User: The target is a methyltransferase domain-containing protein from Shewanellaceae.

Target sequence: MHHCLVCHGHARYFYQDKKRSYFNCTACGFICSDPNTHLPQSVFKQRLGNEKMKLQAKHATFISTVITEFQKQQAQCLRILNYGYPLDGDLMDKIIGFGHLFFQFNPFDEVDSKMLKQKYDVIINYRVLEHFANPKRDWLLQSRLLKQGGWVIVETQLLNDPAAFNSWHFINDATRISFYQAQTLNYLAELCELSEVFNNGTLIVLKKN

Starting antibody Fv, numbered sequentially along each chain: VH: EVQLQESGPSLVKPSQTLSLTCSVTGDSVTSNLWSWIRKFPGNKLEYMGYINVKGVTRYHPSLKSRISITRDTSKNQYYLQLNSVTTEDTATYYCARYPSSYWGQGTSVTVSS VL: DIVLTQSPATLSVTPGDSVSLSCRASQSEPSYYHWYQQKSHESPRLLIKYLTYRESGIPSRFSGSGSGTDFTLSINSVETEDFGMYFCQQMSERGSTFGGGTKLEIK

The two are predicted to dock like this:
Amino acid sequence: MHHCLVCHGHARYFYQDKKRSYFNCTACGFICSDPNTHLPQSVFKQRLGNEKMKLQAKHATFISTVITEFQKQQAQCLRILNYGYPLDGDLMDKIIGFGHLFFQFNPFDEVDSKMLKQKYDVIINYRVLEHFANPKRDWLLQSRLLKQGGWVIVETQLLNDPAAFNSWHFINDATRISFYQAQTLNYLAELCELSEVFNNGTLIVLKKN
Amino acid sequence: EVQLQESGPSLVKPSQTLSLTCSVTGDSVTSNLWSWIRKFPGNKLEYMGYINVKGVTRYHPSLKSRISITRDTSKNQYYLQLNSVTTEDTATYYCARYPSSYWGQGTSVTVSS
Amino acid sequence: DIVLTQSPATLSVTPGDSVSLSCRASQSEPSYYHWYQQKSHESPRLLIKYLTYRESGIPSRFSGSGSGTDFTLSINSVETEDFGMYFCQQMSERGSTFGGGTKLEIK
């Protein structure tokens, strides 16, 4: 593993625990686990689904909060995409109650490409970045799906201090294969022609130029 | 557990205003899209409009000049007002939560002189 | 306005047959698509929402599919309780419309 999956720069061996080896890009700060230690695809899908089902209510609350902030700013009828693990139909009903169009695309189980043939005002990434096997592809895809002046909204946890990586509880989850620092997001935003509007390390708001 | 019931007149004269009430139990009129739909003779359904969580309404374009949907959160009710009715407004009127099987029983309204 | 055209207008079948009901949109754009059943003297019953999500309590013999402008409700092994009217509905930023309906009747 000598190439960064984000910027194609040099990735150096960084850390190893009992289960996985990790490589850190010297240019953009992206950290990924060794592909040889990734879960088999069927196991990955099952474990990811089980964990994301536990988060359904928090995920829906996050989206409702985002929608409420956009309604204060006079957005009438927005086209909104959940990019990640899908919410169930009952939670979709609640989100639709705000009067926007809400769509879902699951990048981990791509059986329906209909959502990819249309453009969106807002794309939401809720606790999903660390699961992307090809983050460059997922970010460029989202940029292509955005309308001009559209928004990418991310809820995640950035690595603030690389020296604390070995004690960071997120590395205990084998479905988390990619880890991001602020400089990684800066690179991805520039690549995708997005401007950062807000970033507190857990909520990141980007706007397409 | 969610129940909706329409109430209002069964007969309205042309040029008058049709006013219907939807009483909701088991859910709040501020929690979803709350709709009015009508079914014409001949089984044609028309989506008339809705009121959303924030009280914002949207109406079928052909009705926009004469329709009003409002609500009273203290009574947990929402209302349809359709002005200047004609015989073409004769239909069964439903209130419904969108999208769901939670529809009222329907109220038949005839517009006739 | 997005016009939904349902075909056929009437579909005559024997219990046990498998059938598909067609709904075609006049324009290709992002919309929600739903399927309802309405029996005589009853309010509409939601079968499928958001194209493929079967509503709670709906038998597994009902399924929804589609792409582009063509959408289908499938009923695998029709039962006698399934006879009645079927409507598709869409919701988009242009508003909501229903199809003209398909009557499913015994042959």
């Amino acid at each position: 593993m000598h190439h960064c999956l984000v910027c194609h720069g040099h990735a150096r061996y960084f850390y190893q625990d009992k289960k996985r080896s990790y490589f850190n890009c010297t240019a953009c700060g992206f950290i990924c686990s060794d592909p040889n230690t990734h879960l088999p695809q069927s196991v990955f899908k099952q474990r990811l689904g089980n964990e994301k089902m536990k988060l359904q209510a928090k995920h829906a609350t996050f989206i409702s909060t985002v929608i409420t902030e956009f309604q204060k700013q006079q957005a009438q009828c927005l086209r909104i995409l959940n990019y990640g693990y899908p919410l169930d139909g009952d939670l979709m009903d609640k989100i639709i109650g705000f009067g926007h169009l809400f769509f879902q695309f699951n990048p981990f189980d791509e059986v329906d490409s209909k959502m990819l043939k249309q453009k969106y005002d807002v794309i939401i990434n809720y606790r999903v970045l660390e699961h992307f096997a090809n983050p460059k592809r997922d970010w460029l895809l989202q940029s292509r799906l955005l309308k001009q002046g559209g928004w990418v909204i991310v809820e995640t946890q950035l690595l603030n201090d690389p020296a604390a990586f070995n004690s960071w509880h997120f590395i205990n989850d084998a479905t988390r294969i990619s880890f991001y620092q602020a400089q990684t997001l800066n690179y991805l935003a520039e690549l995708c022609e997005l401007s950062e509007v807000f970033n507190n390390g857990t909520l990141i708001v980007l706007k397409k130029n | 557990e969610v129940q909706l019931q329409e109430s209002g007149p069964s007969l309205v004269k042309p040029s008058q205003t049709l006013s219907l009430t939807c009483s909701v139990t088991g859910d709040s009129v501020t929690s979803n899209l709350w709709s009015w739909i009508r079914k014409f003779p001949g089984n044609k359904l028309e989506y008339m409009g809705y009121i959303n969580v924030k009280g914002v309404t949207r109406y079928h374009p052909s009705l926009k000049s004469r329709i009003s949907i409002t609500r009273d959160t203290s009574k947990n009710q929402y209302y349809l007002q359709l002005n200047s009715v004609t015989t073409e407004d004769t239909a069964t009127y439903y209130c419904a939560r969108y999208p769901s099987s939670y529809w009222g029983q329907g109220t038949s309204v005839t517009v006739s002189s | 306005d997005i016009v939904l055209t349902q075909s056929p207008a009437t579909l005559s079948v024997t219990p046990g047959d498998s059938v598909s009901l067609s709904c075609r949109a006049s324009q290709s754009e992002p919309s929600y698509y739903h399927w309802y059943q309405q029996k005589s003297h009853e309010s509409p019953r939601l079968l499928i929402k958001y194209l493929t999500y079967r509503e709670s309590g709906i038998p597994s013999r009902f399924s929804g599919s589609g792409s582009g402008t063509d959408f289908t409700l499938s009923i695998n092994s029709v039962e006698t309780e399934d006879f009645g009217m079927y409507f598709c509905q869409q919701m988009s930023e242009r508003g909501s419309t229903f199809g003209g309906g398909t009557k499913l009747e015994i042959k």

Reply: All structures and binding effects here are computed estimates, untested by experiment.

User: VH N32 in CDR-H1 grazes target D93 and G97, and VH R58 in CDR-H2 grazes target C77. How would binding shift with VH N32Q and R58K?

Reply: It would probably strengthen, making this variant the current lead. Q32 rests against target D93 and K94, perhaps thanks to its extra length, while K58 has no stable contact. VH L33 loses target I96, and VH N52 loses its hold on target F98. Neither replacement can be credited alone.

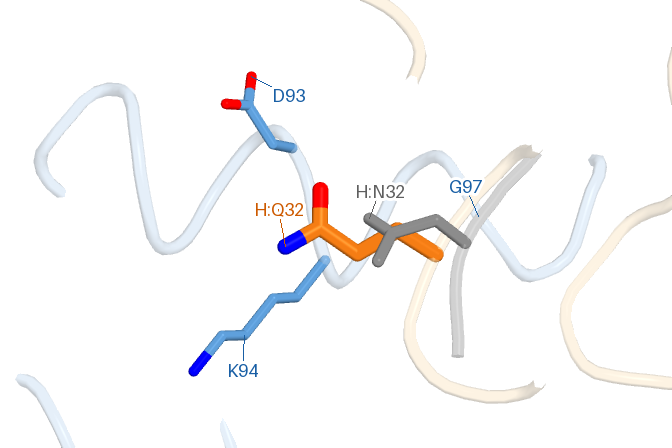
VH N32Q beside target D93, K94 and G97, with the old side chain gray, the new one orange and the target blue. Only one of the repeated predictions is pictured each time, with dashes for its possible hydrogen bonds; some don't hold up in repeat predictions, and the text doesn't count them.

User: VH K54 in CDR-H2 lies against target F98. Is my colleague right that K54E binds more poorly than the current lead?

Reply: Yes, by prediction, so K54 stays. E54 still touches F98, and VH L33 and N52 even regain contacts, so the contacts don't explain the drop.

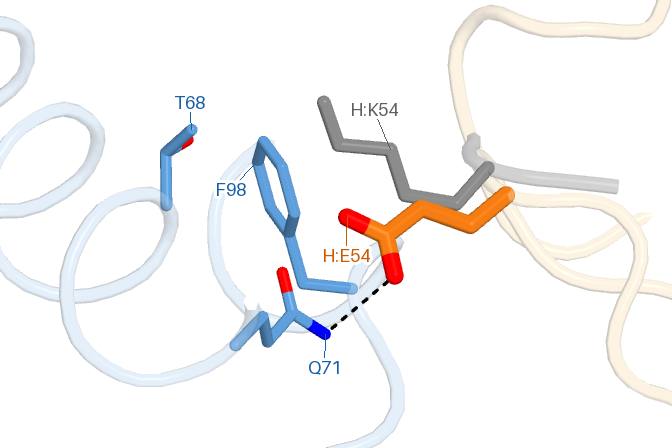
VH K54E with target T68, Q71 and F98.

User: In CDR-L1, VL P30 touches target R79, F103 and Q118, while VL Y32 touches target I96 and L101 and hydrogen-bonds to the F102 backbone. In CDR-L2, VL Y50 meets target M92, D93 and I96, hydrogen-bonding to D93. Suppose VL P30Y, Y32M and Y50R were introduced. What would happen?

Reply: Binding would probably weaken sharply, so none is kept. The variant has no reliable modelled placement, and the three effects can't be separated.

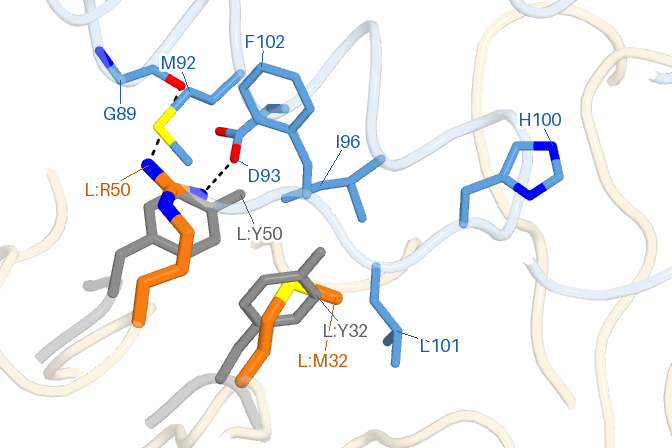
VL Y50R and Y32M near target M92, D93, I96, L101 and F102.

User: Should VL Y50S alone, changing that tyrosine against target M92, D93 and I96, be considered a gain-of-binding variant?

Reply: No, it is predicted to lose a great deal of binding, and Y50 stays. No trustworthy complex emerges. Serine keeps a hydroxyl but is probably too short to reach D93 or cover the hydrophobic M92 and I96.

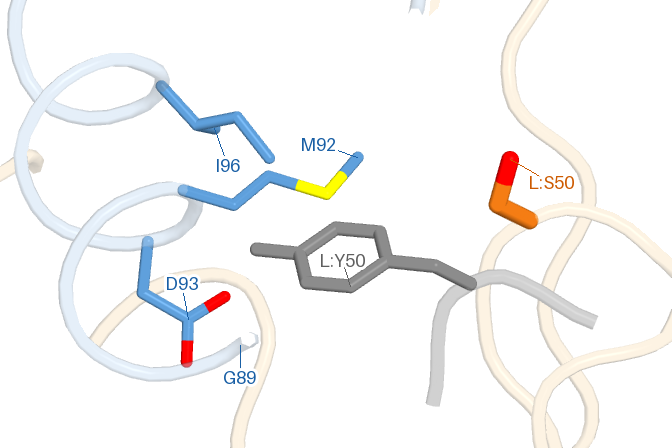
VL Y50S with target G89, M92, D93 and I96.

User: VH L33 in CDR-H1 sits against target G97, and VL Y32 bonds to the target's F102 backbone. Would you expect VH L33M with VL Y32F to destabilise the complex?

Reply: Yes, likely severely, and both are dropped. The binding arrangement becomes uncertain. Phenylalanine lacks tyrosine's hydrogen-bonding hydroxyl, but the flexible methionine could equally be responsible.

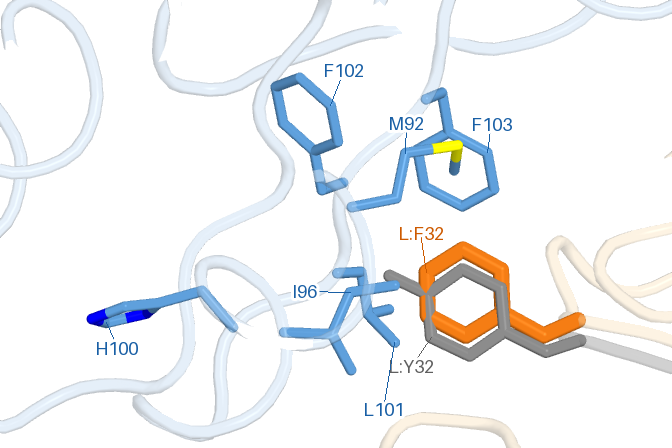
VL Y32F near target I96, L101 and F102.

User: VL K49, in the framework, touches target G89 and forms salt bridges with target D90 and D93. Does K49R, combined with VH L33F next to target G97, tend to improve or spoil binding?

Reply: It is predicted to spoil it badly, leaving no dependable placement, and the current lead stands. Arginine preserves the charge, so added bulk at either position may be the problem.

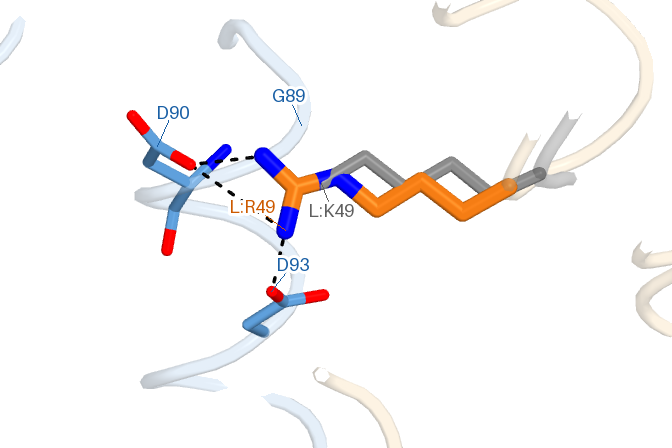
VL K49R with target G89, D90 and D93.

User: VH P99 in CDR-H3 rests on target D93. How would binding shift with P99V?

Reply: It would likely weaken greatly, so P99 stays. Valine only brushes D93. Although VH Y98 gains target I96, VH Q32 and K54 lose their packing. Proline's rigid ring may hold the loop in a shape that seats the surrounding residues.

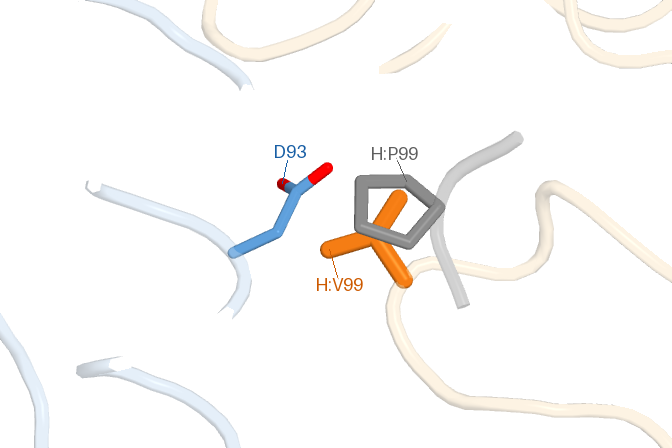
VH P99V beside target D93.

User: VH N52 in CDR-H2 skims target G97, F98 and G99, VH K54 touches target F98, and VL Y32 bonds to target F102. Is my colleague right that VH N52K and K54P with VL Y32F bind more poorly than the current lead?

Reply: Yes, far more poorly in the predictions, and all are discarded. No convincing complex forms. Proline could distort CDR-H2, and Y32F again removes a hydroxyl, but neither cause is isolated.

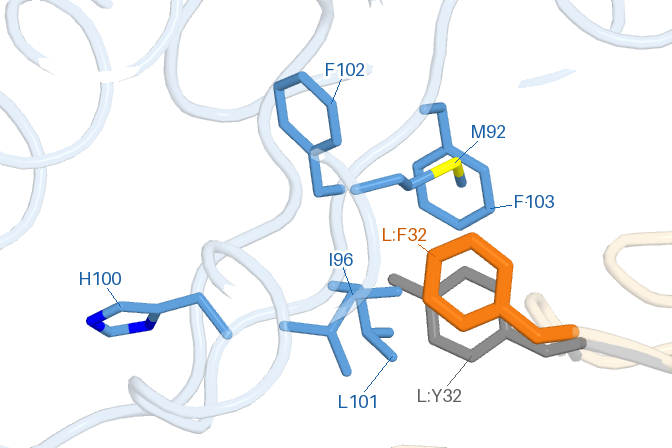
VL Y32F, laid onto the earlier design's pose, near target I96, L101 and F102.

User: VH V53 in CDR-H2 nestles against target G97 and F98, with a backbone-to-backbone hydrogen bond to G97. Suppose V53N were introduced with VH P99K, at the target D93 contact. What would happen?

Reply: Binding would probably fall steeply, with no credible placement, so neither is kept. Lysine might seem to suit D93, but as with valine, losing proline may unsettle the loop. Asparagine may also suit F98 poorly.

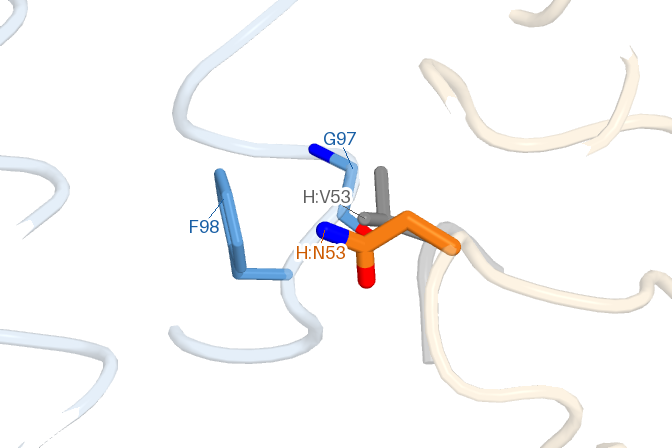
VH V53N, laid onto the earlier design's pose, with target G97 and F98.

User: VH Q32 lies against target D93 and K94. Should Q32Y be considered a gain-of-binding variant?

Reply: Yes, it is predicted to gain binding and becomes the current lead. Y32 meets the same residues, VH Y98 picks up target I96, and VL E93 leaves target L101. The broad ring probably covers this stretch of helix better.

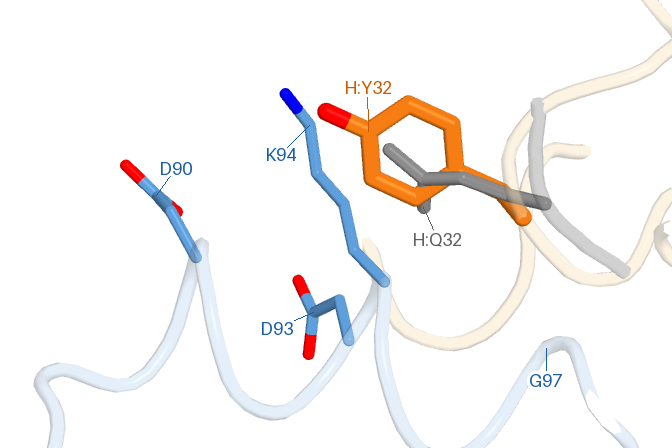
VH Q32Y with target D90, D93, K94 and G97.

User: VL Y32 contacts target I96 and L101 and bonds to the F102 backbone. Would you expect VL Y32N to destabilise the complex?

Reply: No, the complex is likely stabilised, and this becomes the current lead. N32 only lightly touches target L101, F102 and F103, while VH N52 regains its packing and backbone hydrogen bond with target F98. The ring is evidently dispensable, and a smaller polar residue may let the Fv settle better.

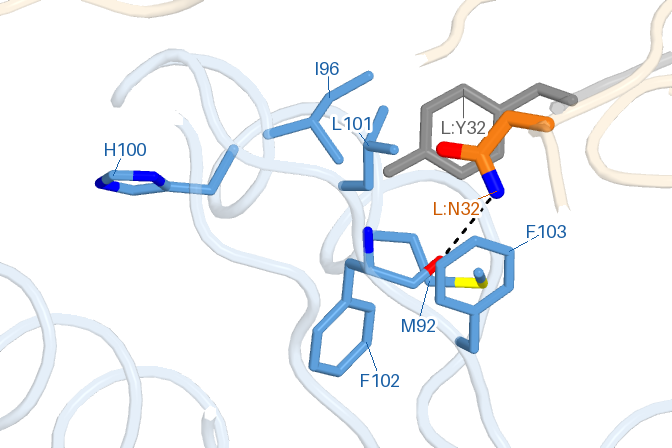
VL Y32N near target I96, L101, F102 and F103.

User: VH Y32 covers target D93 and K94, and VL S31 in CDR-L1 grazes target F103. Do VH Y32N and VL S31G tend to improve or spoil binding?

Reply: They are predicted to spoil it, and the current lead stands. VH N32 merely skims target D93 and G97, while VL G31 still grazes F103. Lost helix coverage is the likelier cause, though it isn't isolated.

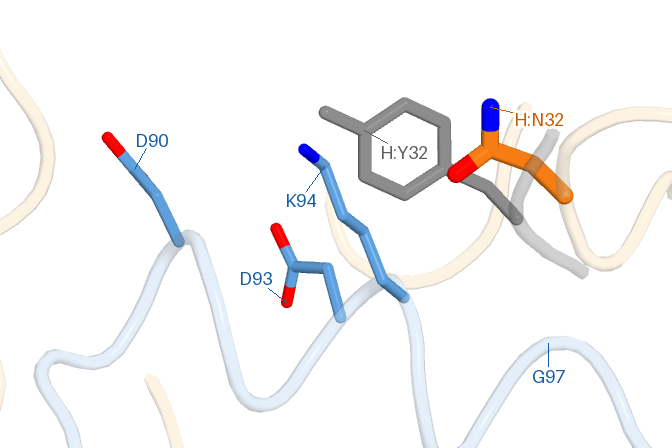
VH Y32N with target D90, D93, K94 and G97.

User: VH N52 touches target F98 and hydrogen-bonds to its backbone. How would binding shift with N52E?

Reply: It would probably change little, so N52 stays. Glutamate keeps the packing without the hydrogen bond, suggesting that bond contributes little.

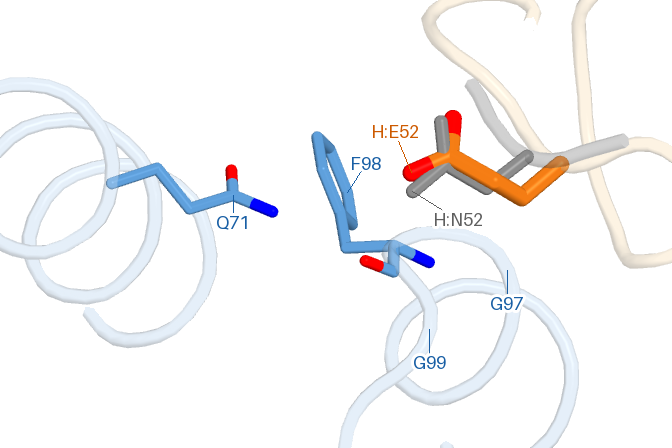
VH N52E near target G97, F98 and G99.

User: VH Y32 meets target D93 and K94, VH L33 meets target G97, and VL S92 in CDR-L3 brushes target L101. Is my colleague right that VH Y32E and L33Q with VL S92I bind more poorly than the current lead?

Reply: Yes, predicted binding is far poorer, and none is kept. The placement is too uncertain to read contacts. Glutamate might be repelled by target D93, but the other replacements could contribute.

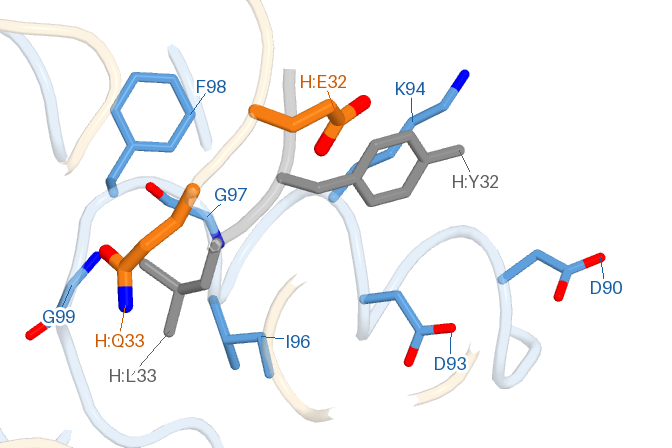
VH Y32E and L33Q, laid onto the earlier design's pose, near target D93, K94, I96 and G97.

User: VH V56 in CDR-H2 has no lasting target contact, VL P30 touches target R79 and Q118, and VL S31 grazes target F103. Suppose VH V56G, VL P30I and VL S31G were introduced. What would happen?

Reply: Binding would likely improve, making this the current lead. I30 hydrogen-bonds through its backbone to target R79 and Q118 and leans on target K114. G31 skims target R79 and F103, G56 stays clear, and VH N52 loses its bond to target F98. Replacing proline frees a backbone NH and may relax the loop, though the credit can't be divided.

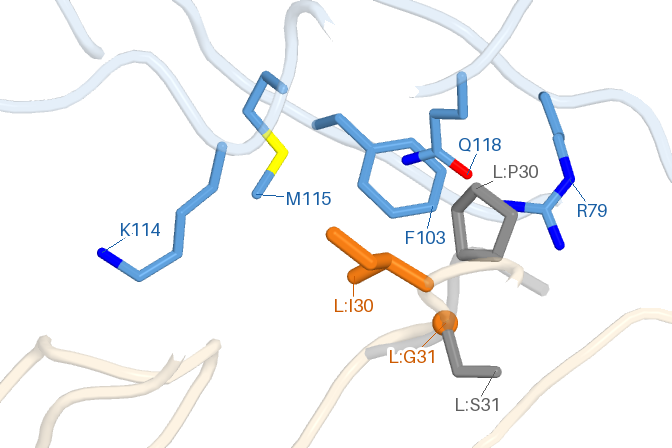
VL P30I and S31G with target R79, F103, K114 and Q118.

User: Which design is best overall, and what does this target want?

Reply: That last variant, predicted to bind far better than the start. It carries VH N32Y, V56G and R58K, with VL P30I, S31G and Y32N.

Final sequence: VH: EVQLQESGPSLVKPSQTLSLTCSVTGDSVTSYLWSWIRKFPGNKLEYMGYINVKGGTKYHPSLKSRISITRDTSKNQYYLQLNSVTTEDTATYYCARYPSSYWGQGTSVTVSS VL: DIVLTQSPATLSVTPGDSVSLSCRASQSEIGNYHWYQQKSHESPRLLIKYLTYRESGIPSRFSGSGSGTDFTLSINSVETEDFGMYFCQQMSERGSTFGGGTKLEIK

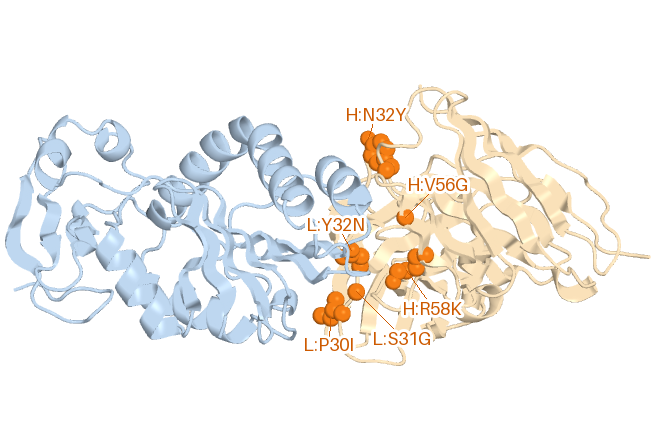
The final complex, with the target pale blue, the binder pale orange and side chains differing from the start as orange spheres.

Along the target helix from G89 to F98, the predictions favor aromatic rings at VL 50 and VH 32, proline at VH 99 and lysine over glutamate at VH 54. The best design also keeps VL K49 paired with the helix's aspartates, and hydrophobic VH L33 and V53 near target G97, though these were never varied alone.

At the neighbouring target strands, the predictions favor a small polar residue at VL 32, whose asparagine bonds to the F102 backbone in the final model. Isoleucine and glycine at VL 30 and 31 are favored as part of a combination, while VL E29 and E93 form salt bridges with target R79.

The predictions argue most clearly against shrinking VL Y50 or replacing VH P99. Every variant altering VH L33 or carrying VL Y32F also fares badly, though always alongside other replacements.